# Minibinder variants against a PEP-utilising enzyme mobile domain-containing protein

The target is a PEP-utilising enzyme mobile domain-containing protein from Actinomycetes.

Target sequence: MLGSTFDRMANNARITRNLPSGALVGHPASPGRAKGRVRVVDGPEEFSQFQPGEILVAKATAPAWTPLFTHAAAVVTDGGTLAAHASLVAREYGIPAVVGVGNATELLRTGQLVTVDGSAGTVEVECTAVELKGTAELPEPGA

Starting minibinder: SVEELIERAERIVKESKEYLAFLKKNANEEDYISNKTLMKFFLEAYQNLQRDLKKKNEAEKEQLLREHLEDFEKMLRAFKKAYEKYAAQ

Here is the predicted structure of the unmutated complex.
Amino acid sequence: MLGSTFDRMANNARITRNLPSGALVGHPASPGRAKGRVRVVDGPEEFSQFQPGEILVAKATAPAWTPLFTHAAAVVTDGGTLAAHASLVAREYGIPAVVGVGNATELLRTGQLVTVDGSAGTVEVECTAVELKGTAELPEPGA
Amino acid sequence: SVEELIERAERIVKESKEYLAFLKKNANEEDYISNKTLMKFFLEAYQNLQRDLKKKNEAEKEQLLREHLEDFEKMLRAFKKAYEKYAAQ
Repeated sequence: MLGSTFDRMANNARITRNLPSGALVGHPASPGRAKGRVRVVDGPEEFSQFQPGEILVAKATAPAWTPLFTHAAAVVTDGGTLAAHASLVAREYGIPAVVGVGNATELLRTGQLVTVDGSAGTVEVECTAVELKGTAELPEPGA
Repeated sequence: SVEELIERAERIVKESKEYLAFLKKNANEEDYISNKTLMKFFLEAYQNLQRDLKKKNEAEKEQLLREHLEDFEKMLRAFKKAYEKYAAQ
């Protein structure tokens, strides 16, 4: 029933990594792209669990978290603006960052492979079979 | 007061170092390495705090100290939990 759709599905698969429904969107806090496994960190007591090259995902960060940034391939936060701690520190160290996603810590799980685009303000899950939980309404541009 | 908050930060650092010293002698290698890693992050954050305090007036110092102490207390509790795992033996 899907005669010539194989070619169309293959082309769509190559494009789908940027689909809005499969990507998280936030503020482009620090430019660059990085791919790595998610580590959701709820508080500083969990810092020792963070492995170099992972993507740091947190509700927010604070000054005591700054040392962790040098190990992260990218930083993603639920809260914060372009003036927040995570944004300023990530820019200082040249680490890609997306902040103000709103629900990244609820939708992403430790171990997921993602691509963070700090220039575009997006986080894309690389495994299409791993679906984000729940539906999140992100602020629309201009709203 | 600022002086009281500084003393609290100093006590947390001292107590955390004491827990780590106990863990070095008594914990398995993985638990010790994990807590040593946490201490490395903690001491770097403490050094940053000490540097930043020199640049602040009294009201700014109080805010900066409270922001750091919130996380320092959490790290202290993590060291304490590791200590208690081995001290009960």

Every structure here is computed, and every gain, loss or lack of effect is an estimate, not a measurement.

## 1. p.Asp71Gly

Binder Asp71, in helix 3, rests against target Pro44 and Ala64 and hydrogen-bonds to Trp65. Replacing it with glycine is expected to reduce affinity, so the starting sequence remains the working design. The variant cannot be placed reliably on the target. Glycine probably forfeits the hydrogen bond, and it also tends to loosen helices.

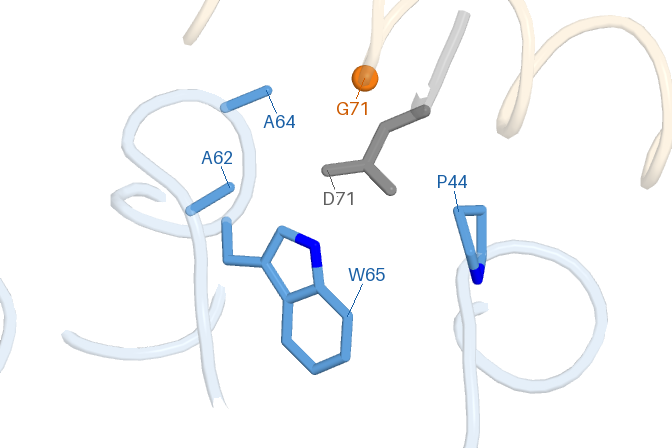
Binder p.Asp71Gly near target Pro44, Ala62, Ala64 and Trp65, with the old side chain gray, the new residue orange and the target blue. Each close-up shows one of several predicted models, with close polar atoms joined by dashes; a bond that most other predictions lack is treated as absent in the text.

## 2. p.His68Phe

Also in helix 3, binder His68 lies against target Pro63 and Ala64. Phenylalanine here is predicted to destabilize the complex and is dropped. Its binding geometry is uncertain, but a ring with no polar atoms may suit this spot poorly.

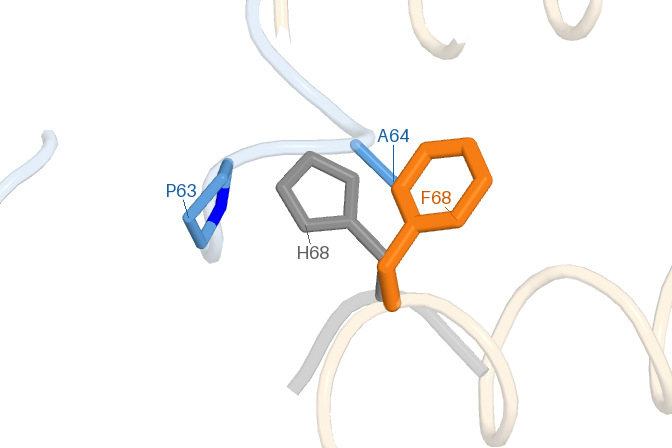
Binder p.His68Phe overlaid on the earlier pose, beside target Pro63 and Ala64.

## 3. p.Phe41Trp

Binder Phe41, in helix 2, touches target Phe47, Pro67, Leu68 and His71. With tryptophan, the modelled interaction gets much stronger, and this becomes the working design. Trp41 keeps those neighbours, reaches target Phe50 and hydrogen-bonds to the backbone of Phe47. The indole ring plausibly helps by covering more of this largely hydrophobic patch while supplying an NH donor.

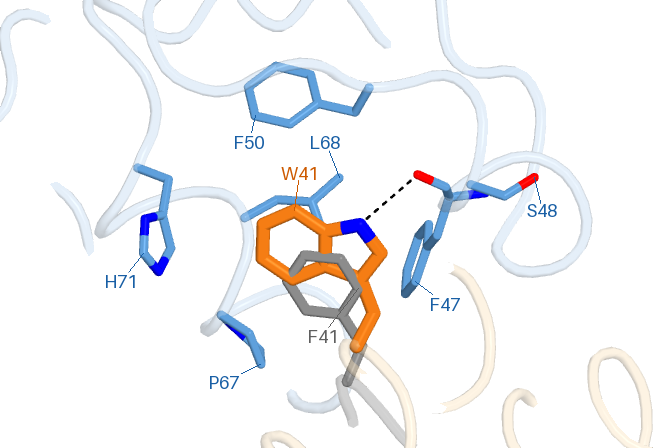
Binder p.Phe41Trp among target Phe47, Phe50, Pro67, Leu68 and His71.

## 4. p.Glu3Met and p.Trp41Tyr

Binder Glu3, in helix 1, has no lasting target contact, while Trp41 covers the patch around target Phe47. Together these changes are expected to reduce affinity, and neither is kept. Met3 stays off the interface. Tyr41 retains target Phe47, Pro67, Leu68 and His71 but loses Phe50 and the backbone hydrogen bond. That may contribute, though the two changes cannot be separated.

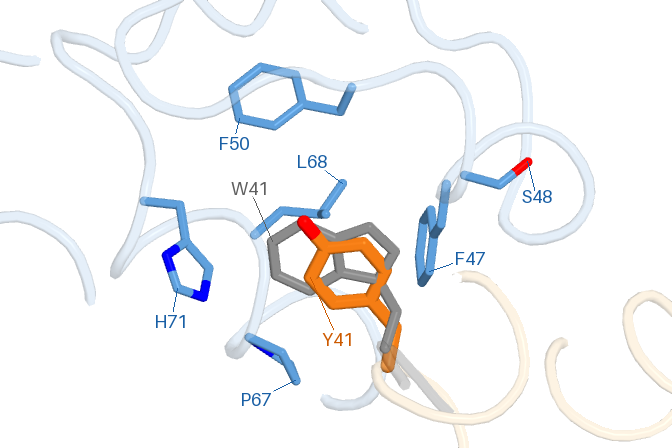
Binder p.Trp41Tyr among target Phe47, Phe50, Pro67, Leu68 and His71.

## 5. p.Ala78Val

Binder Ala78, in helix 3, sits against target Glu45. The modelled interaction gets weaker with valine, so alanine stays. Val78 still touches Glu45, and binder Lys74 now does too, so the contacts do not explain the loss. Valine's branched side chain may be awkward in this helix.

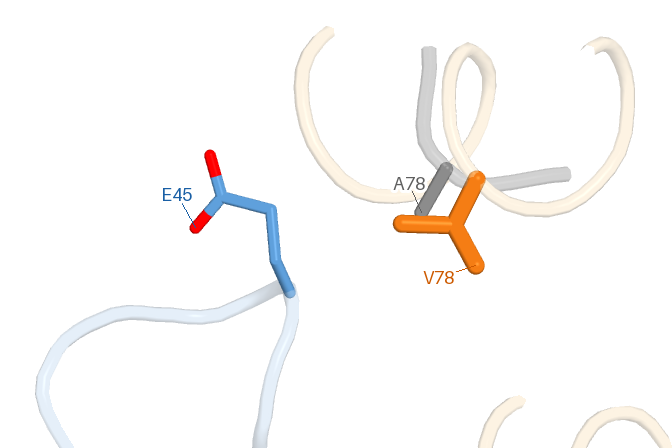
Binder p.Ala78Val beside target Glu45.

## 6. p.Asp71Glu and p.Lys74Val

Both binder residues touch target Pro44, and Asp71 also meets Ala64 and bonds to Trp65. The pair is predicted to destabilize the complex severely and is discarded. No dependable arrangement emerges. Lengthening the acid could disturb its hydrogen bond, while valine removes lysine's reach and charge; either could matter.

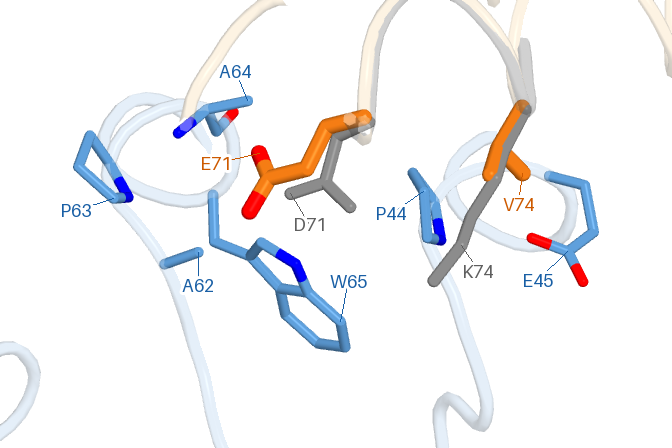
Binder p.Asp71Glu and p.Lys74Val overlaid on the earlier pose, near target Pro44, Glu45, Ala64 and Trp65.

## 7. p.Leu38Met

Binder Leu38, in helix 2, only grazes target Pro44, Glu45, Phe47 and Ser48. Methionine is expected to reduce affinity sharply, and leucine is retained. The variant's position on the target is uncertain. Such light contacts hardly explain the loss, but leucine's shape may support the surrounding interface.

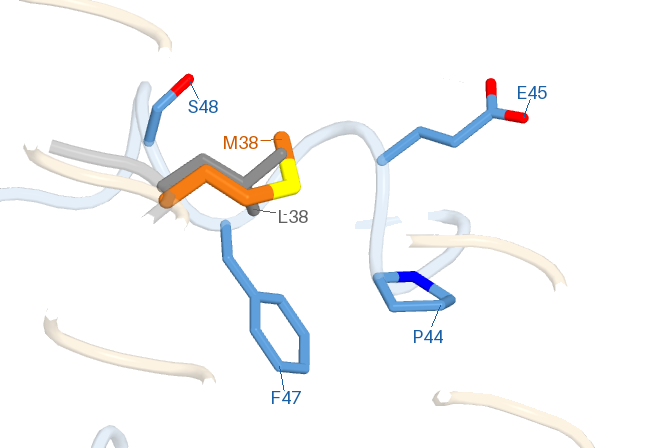
Binder p.Leu38Met near target Pro44, Glu45, Phe47 and Ser48.

## 8. p.Glu44His and p.Phe72Ala

Binder Glu44, in helix 2, touches target Pro67, and binder Phe72, in helix 3, touches target Ala64. The modelled interaction gets far weaker, so both are left as they were. There is no trustworthy pose to inspect. Removing the phenyl ring could leave a cavity, although histidine may share the blame.

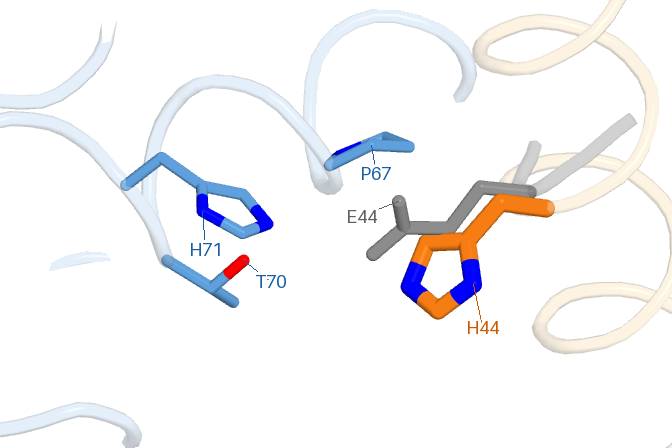
Binder p.Glu44His overlaid on the earlier pose, near target Pro67, Thr70 and His71.

## 9. p.Trp41Val

Binder Trp41 spans target Phe47, Phe50, Pro67, Leu68 and His71 and bonds to the Phe47 backbone. Valine is predicted to destabilize the complex greatly, leaving the working design as it is. The model cannot settle on a placement. Valine is probably too short to fill this patch.

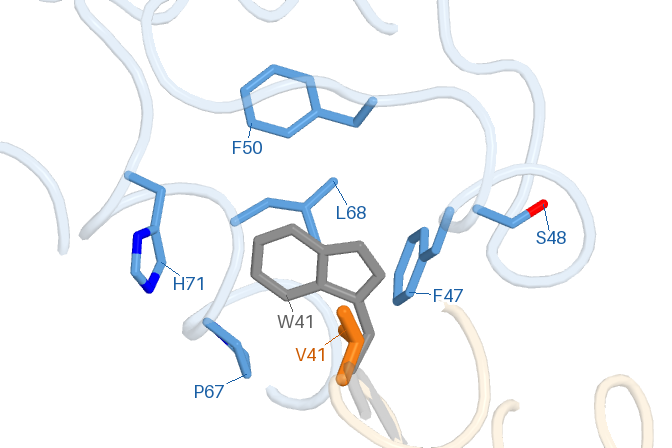
Binder p.Trp41Val overlaid on the earlier pose, among target Phe47, Phe50, Pro67, Leu68 and His71.

## 10. p.Leu38Thr and p.Glu44Gln

Binder Leu38 brushes the target around Phe47, and binder Glu44 rests on target Pro67. This combination is expected to reduce affinity substantially and is set aside. Its geometry is unresolved. Smaller, polar threonine may be a poor substitute for leucine, but the effect of neutralizing Glu44 is not isolated.

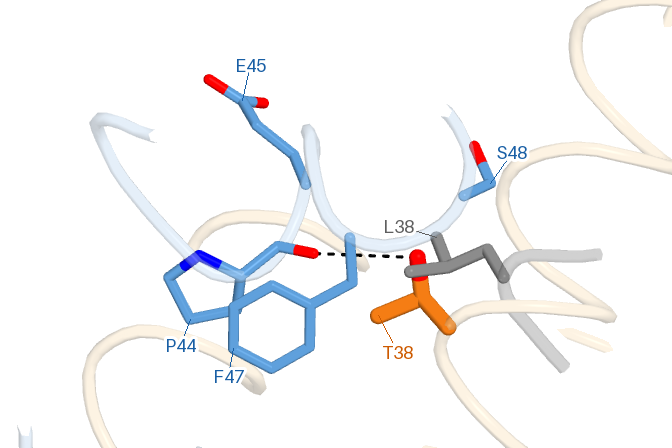
Binder p.Leu38Thr near target Pro44, Glu45, Phe47 and Ser48.

## 11. p.Glu15Arg and p.Trp41Ile

Binder Glu15, in helix 1, makes no persistent target contact, whereas Trp41 provides broad packing and the bond to target Phe47. The modelled interaction gets stronger, and both changes enter the working design.

Arg15 remains off the interface. Ile41 touches target Phe47, Pro67 and Leu68, giving up Phe50, His71 and the hydrogen bond, so the contacts do not account for the gain. Isoleucine may fit the centre of the patch snugly where the shorter valine falls short, or the charge reversal may help indirectly. Neither change can take the credit alone.

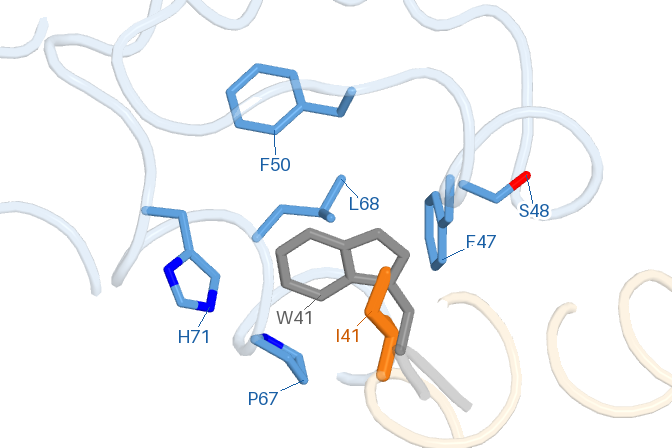
Binder p.Trp41Ile among target Phe47, Phe50, Pro67, Leu68 and His71.

## 12. p.Ala78Val

Binder Ala78 still lies against target Glu45, now in a design carrying Arg15 and Ile41. Here valine is predicted to destabilize the complex markedly, and it is not adopted. The Glu45 contact persists and offers no explanation. Losses in both backgrounds suggest a preference for small, helix-friendly alanine.

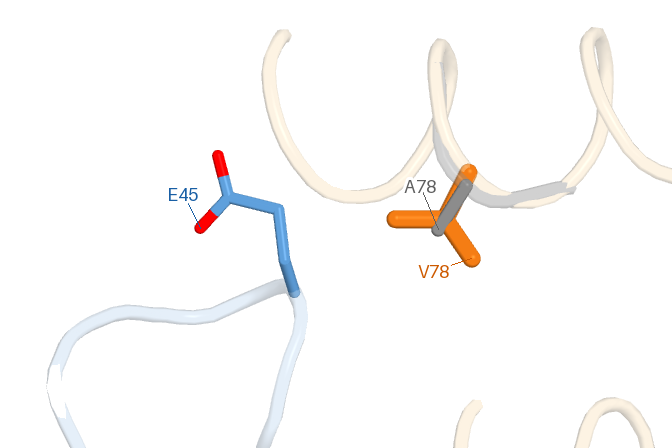
Binder p.Ala78Val next to target Glu45.

## 13. p.Thr37Ser

Binder Thr37, in helix 2, leans on target Ser48. A large reduction in affinity is expected with serine, so threonine stays. The variant has no well-defined placement. Serine keeps the hydroxyl but lacks the methyl group, which may provide useful packing.

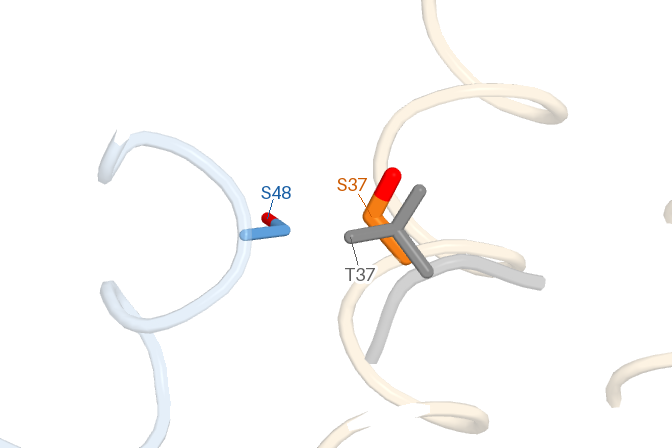
Binder p.Thr37Ser beside target Ser48.

## 14. p.His68Asn and p.Asp71Ile

Binder His68 covers target Pro63 and Ala64, while binder Asp71 touches target Pro44 and Ala64 and bonds to Trp65. Changing both makes the modelled interaction much weaker, and the variant is dropped. Its contacts cannot be read reliably. Asparagine lacks a ring and isoleucine's side chain cannot hydrogen-bond, so either could be responsible.

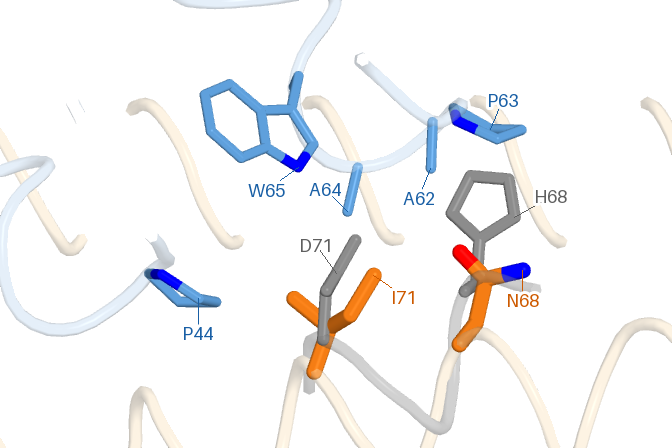
Binder p.His68Asn and p.Asp71Ile near target Pro44, Pro63, Ala64 and Trp65.

## 15. p.Leu38Val and p.Glu44Leu

In the working design, binder Leu38 now sits against target Phe47, and binder Glu44 still touches target Pro67. These changes are predicted to destabilize the complex heavily, so neither goes forward. The pose is uncertain. Valine may not reach Phe47, consistent with the other losses on replacing Leu38, though Leu44 could also contribute.

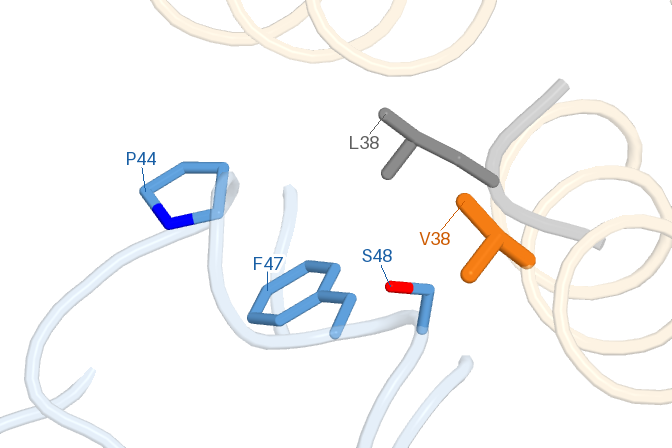
Binder p.Leu38Val near target Pro44, Phe47 and Ser48.

## 16. p.Met75Ser

Binder Met75, in helix 3, lies across target Pro44 and Phe47. Serine is expected to reduce affinity greatly, and methionine is kept. No convincing arrangement is found. A short polar side chain probably leaves these nonpolar rings poorly covered.

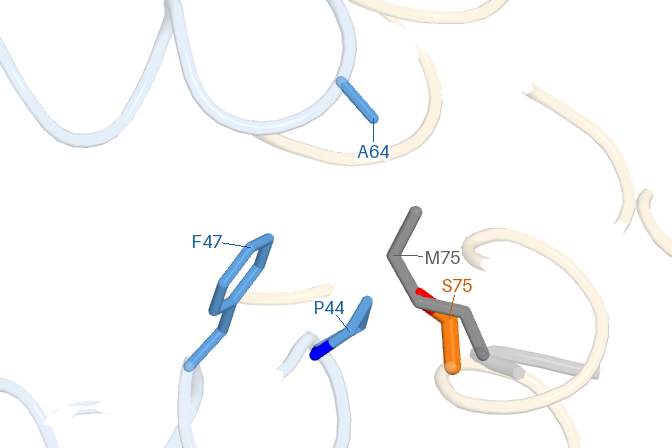
Binder p.Met75Ser near target Pro44, Phe47 and Ala64.

## 17. p.Asp71Glu

Binder Asp71, which meets target Pro44 and Ala64 and bonds to Trp65, is lengthened with no accompanying change. The modelled interaction gets far weaker, so aspartate remains. Glu71 keeps those contacts, including the hydrogen bond, and adds target Ala62, but binder Glu67 loses touch with target Pro63. The extra methylene may shift helix 3 out of its preferred fit.

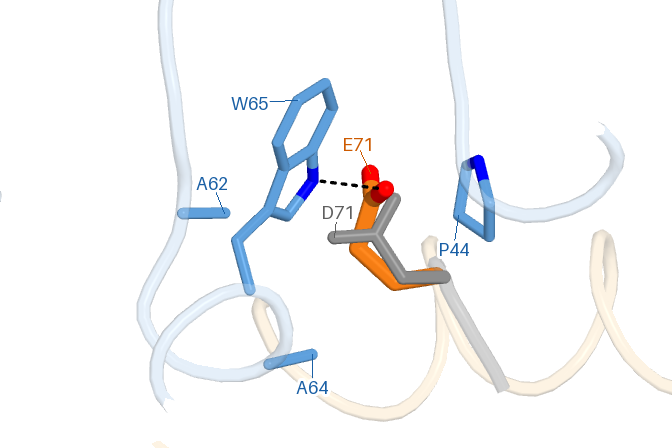
Binder p.Asp71Glu near target Pro44, Ala62, Ala64 and Trp65.

## 18. p.His68Tyr

Binder His68 rests on target Pro63 and Ala64. Tyrosine is predicted to stabilize the complex and joins the working design. Tyr68 touches the same residues, with no new hydrogen bond to the target. Its ring may cover the proline better while preserving a polar group that phenylalanine lacks. However, phenylalanine was tried in a different background, so the hydroxyl's role is uncertain.

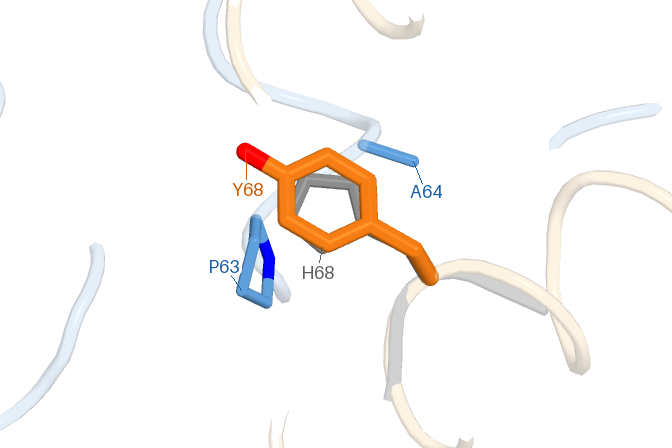
Binder p.His68Tyr beside target Pro63 and Ala64.

## 19. p.Glu3Met and p.Glu44Arg

Binder Glu3 has no stable target contact, and binder Glu44 touches target Pro67. Together the changes are expected to enhance affinity, and both are carried forward. Met3 stays off the interface and Arg44 still meets Pro67, so the contacts reveal no cause. Arginine's long chain may lie well against the proline, or the more positive overall charge may help. Neither change was tested alone.

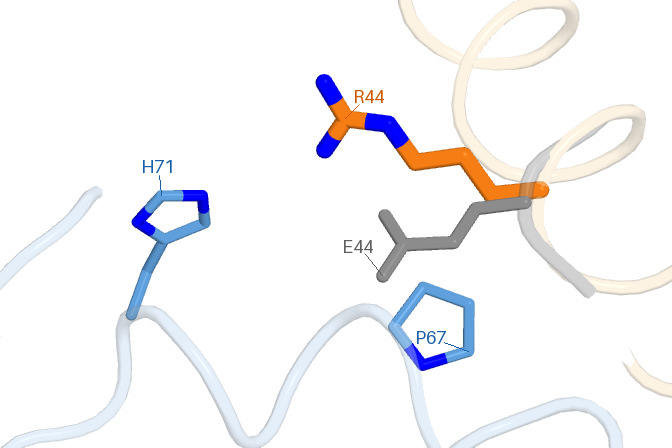
Binder p.Glu44Arg near target Pro67 and His71.

## What the predictions favor

The best design carries p.Glu3Met, p.Glu15Arg, p.Phe41Ile, p.Glu44Arg and p.His68Tyr. Its modelled interaction is much stronger than that of the starting sequence, and its interface is predicted with confidence.

Final sequence: SVMELIERAERIVKRSKEYLAFLKKNANEEDYISNKTLMKIFLRAYQNLQRDLKKKNEAEKEQLLREYLEDFEKMLRAFKKAYEKYAAQ

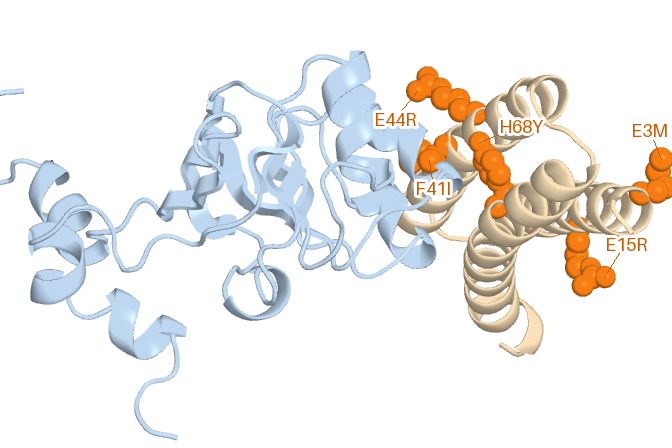
The final complex, with the target pale blue, the binder pale orange and side chains that differ from the start as orange spheres.

Along binder helix 2, the predictions favor substantial hydrophobic side chains facing target Phe47, Pro67 and Leu68. Leucine suits position 38, while position 41 does well with tryptophan, or with isoleucine alongside Arg15. Binder Ser34 hydrogen-bonds to target Ser48 and Thr37 rests against it. Binder Arg44, favored together with Met3, lies on target Pro67, and binder Ala45 meets target Ala64 and Pro67.

Along binder helix 3, they favor tyrosine at 68 over target Pro63 and Ala64, a short aspartate at 71 bonding to target Trp65, methionine at 75 across target Pro44 and Phe47, and alanine at 78 beside target Glu45. Binder Phe72 and Lys74 complete the packing on target Ala64 and Pro44 respectively, though they were only changed in pairs with other positions.

The predictions argue against shrinking binder Thr37 or Met75, putting valine at 41 or 78, using phenylalanine at 68, and replacing Leu38 or Asp71 even with close relatives. This target appears to reward a close fit more than additional contacts.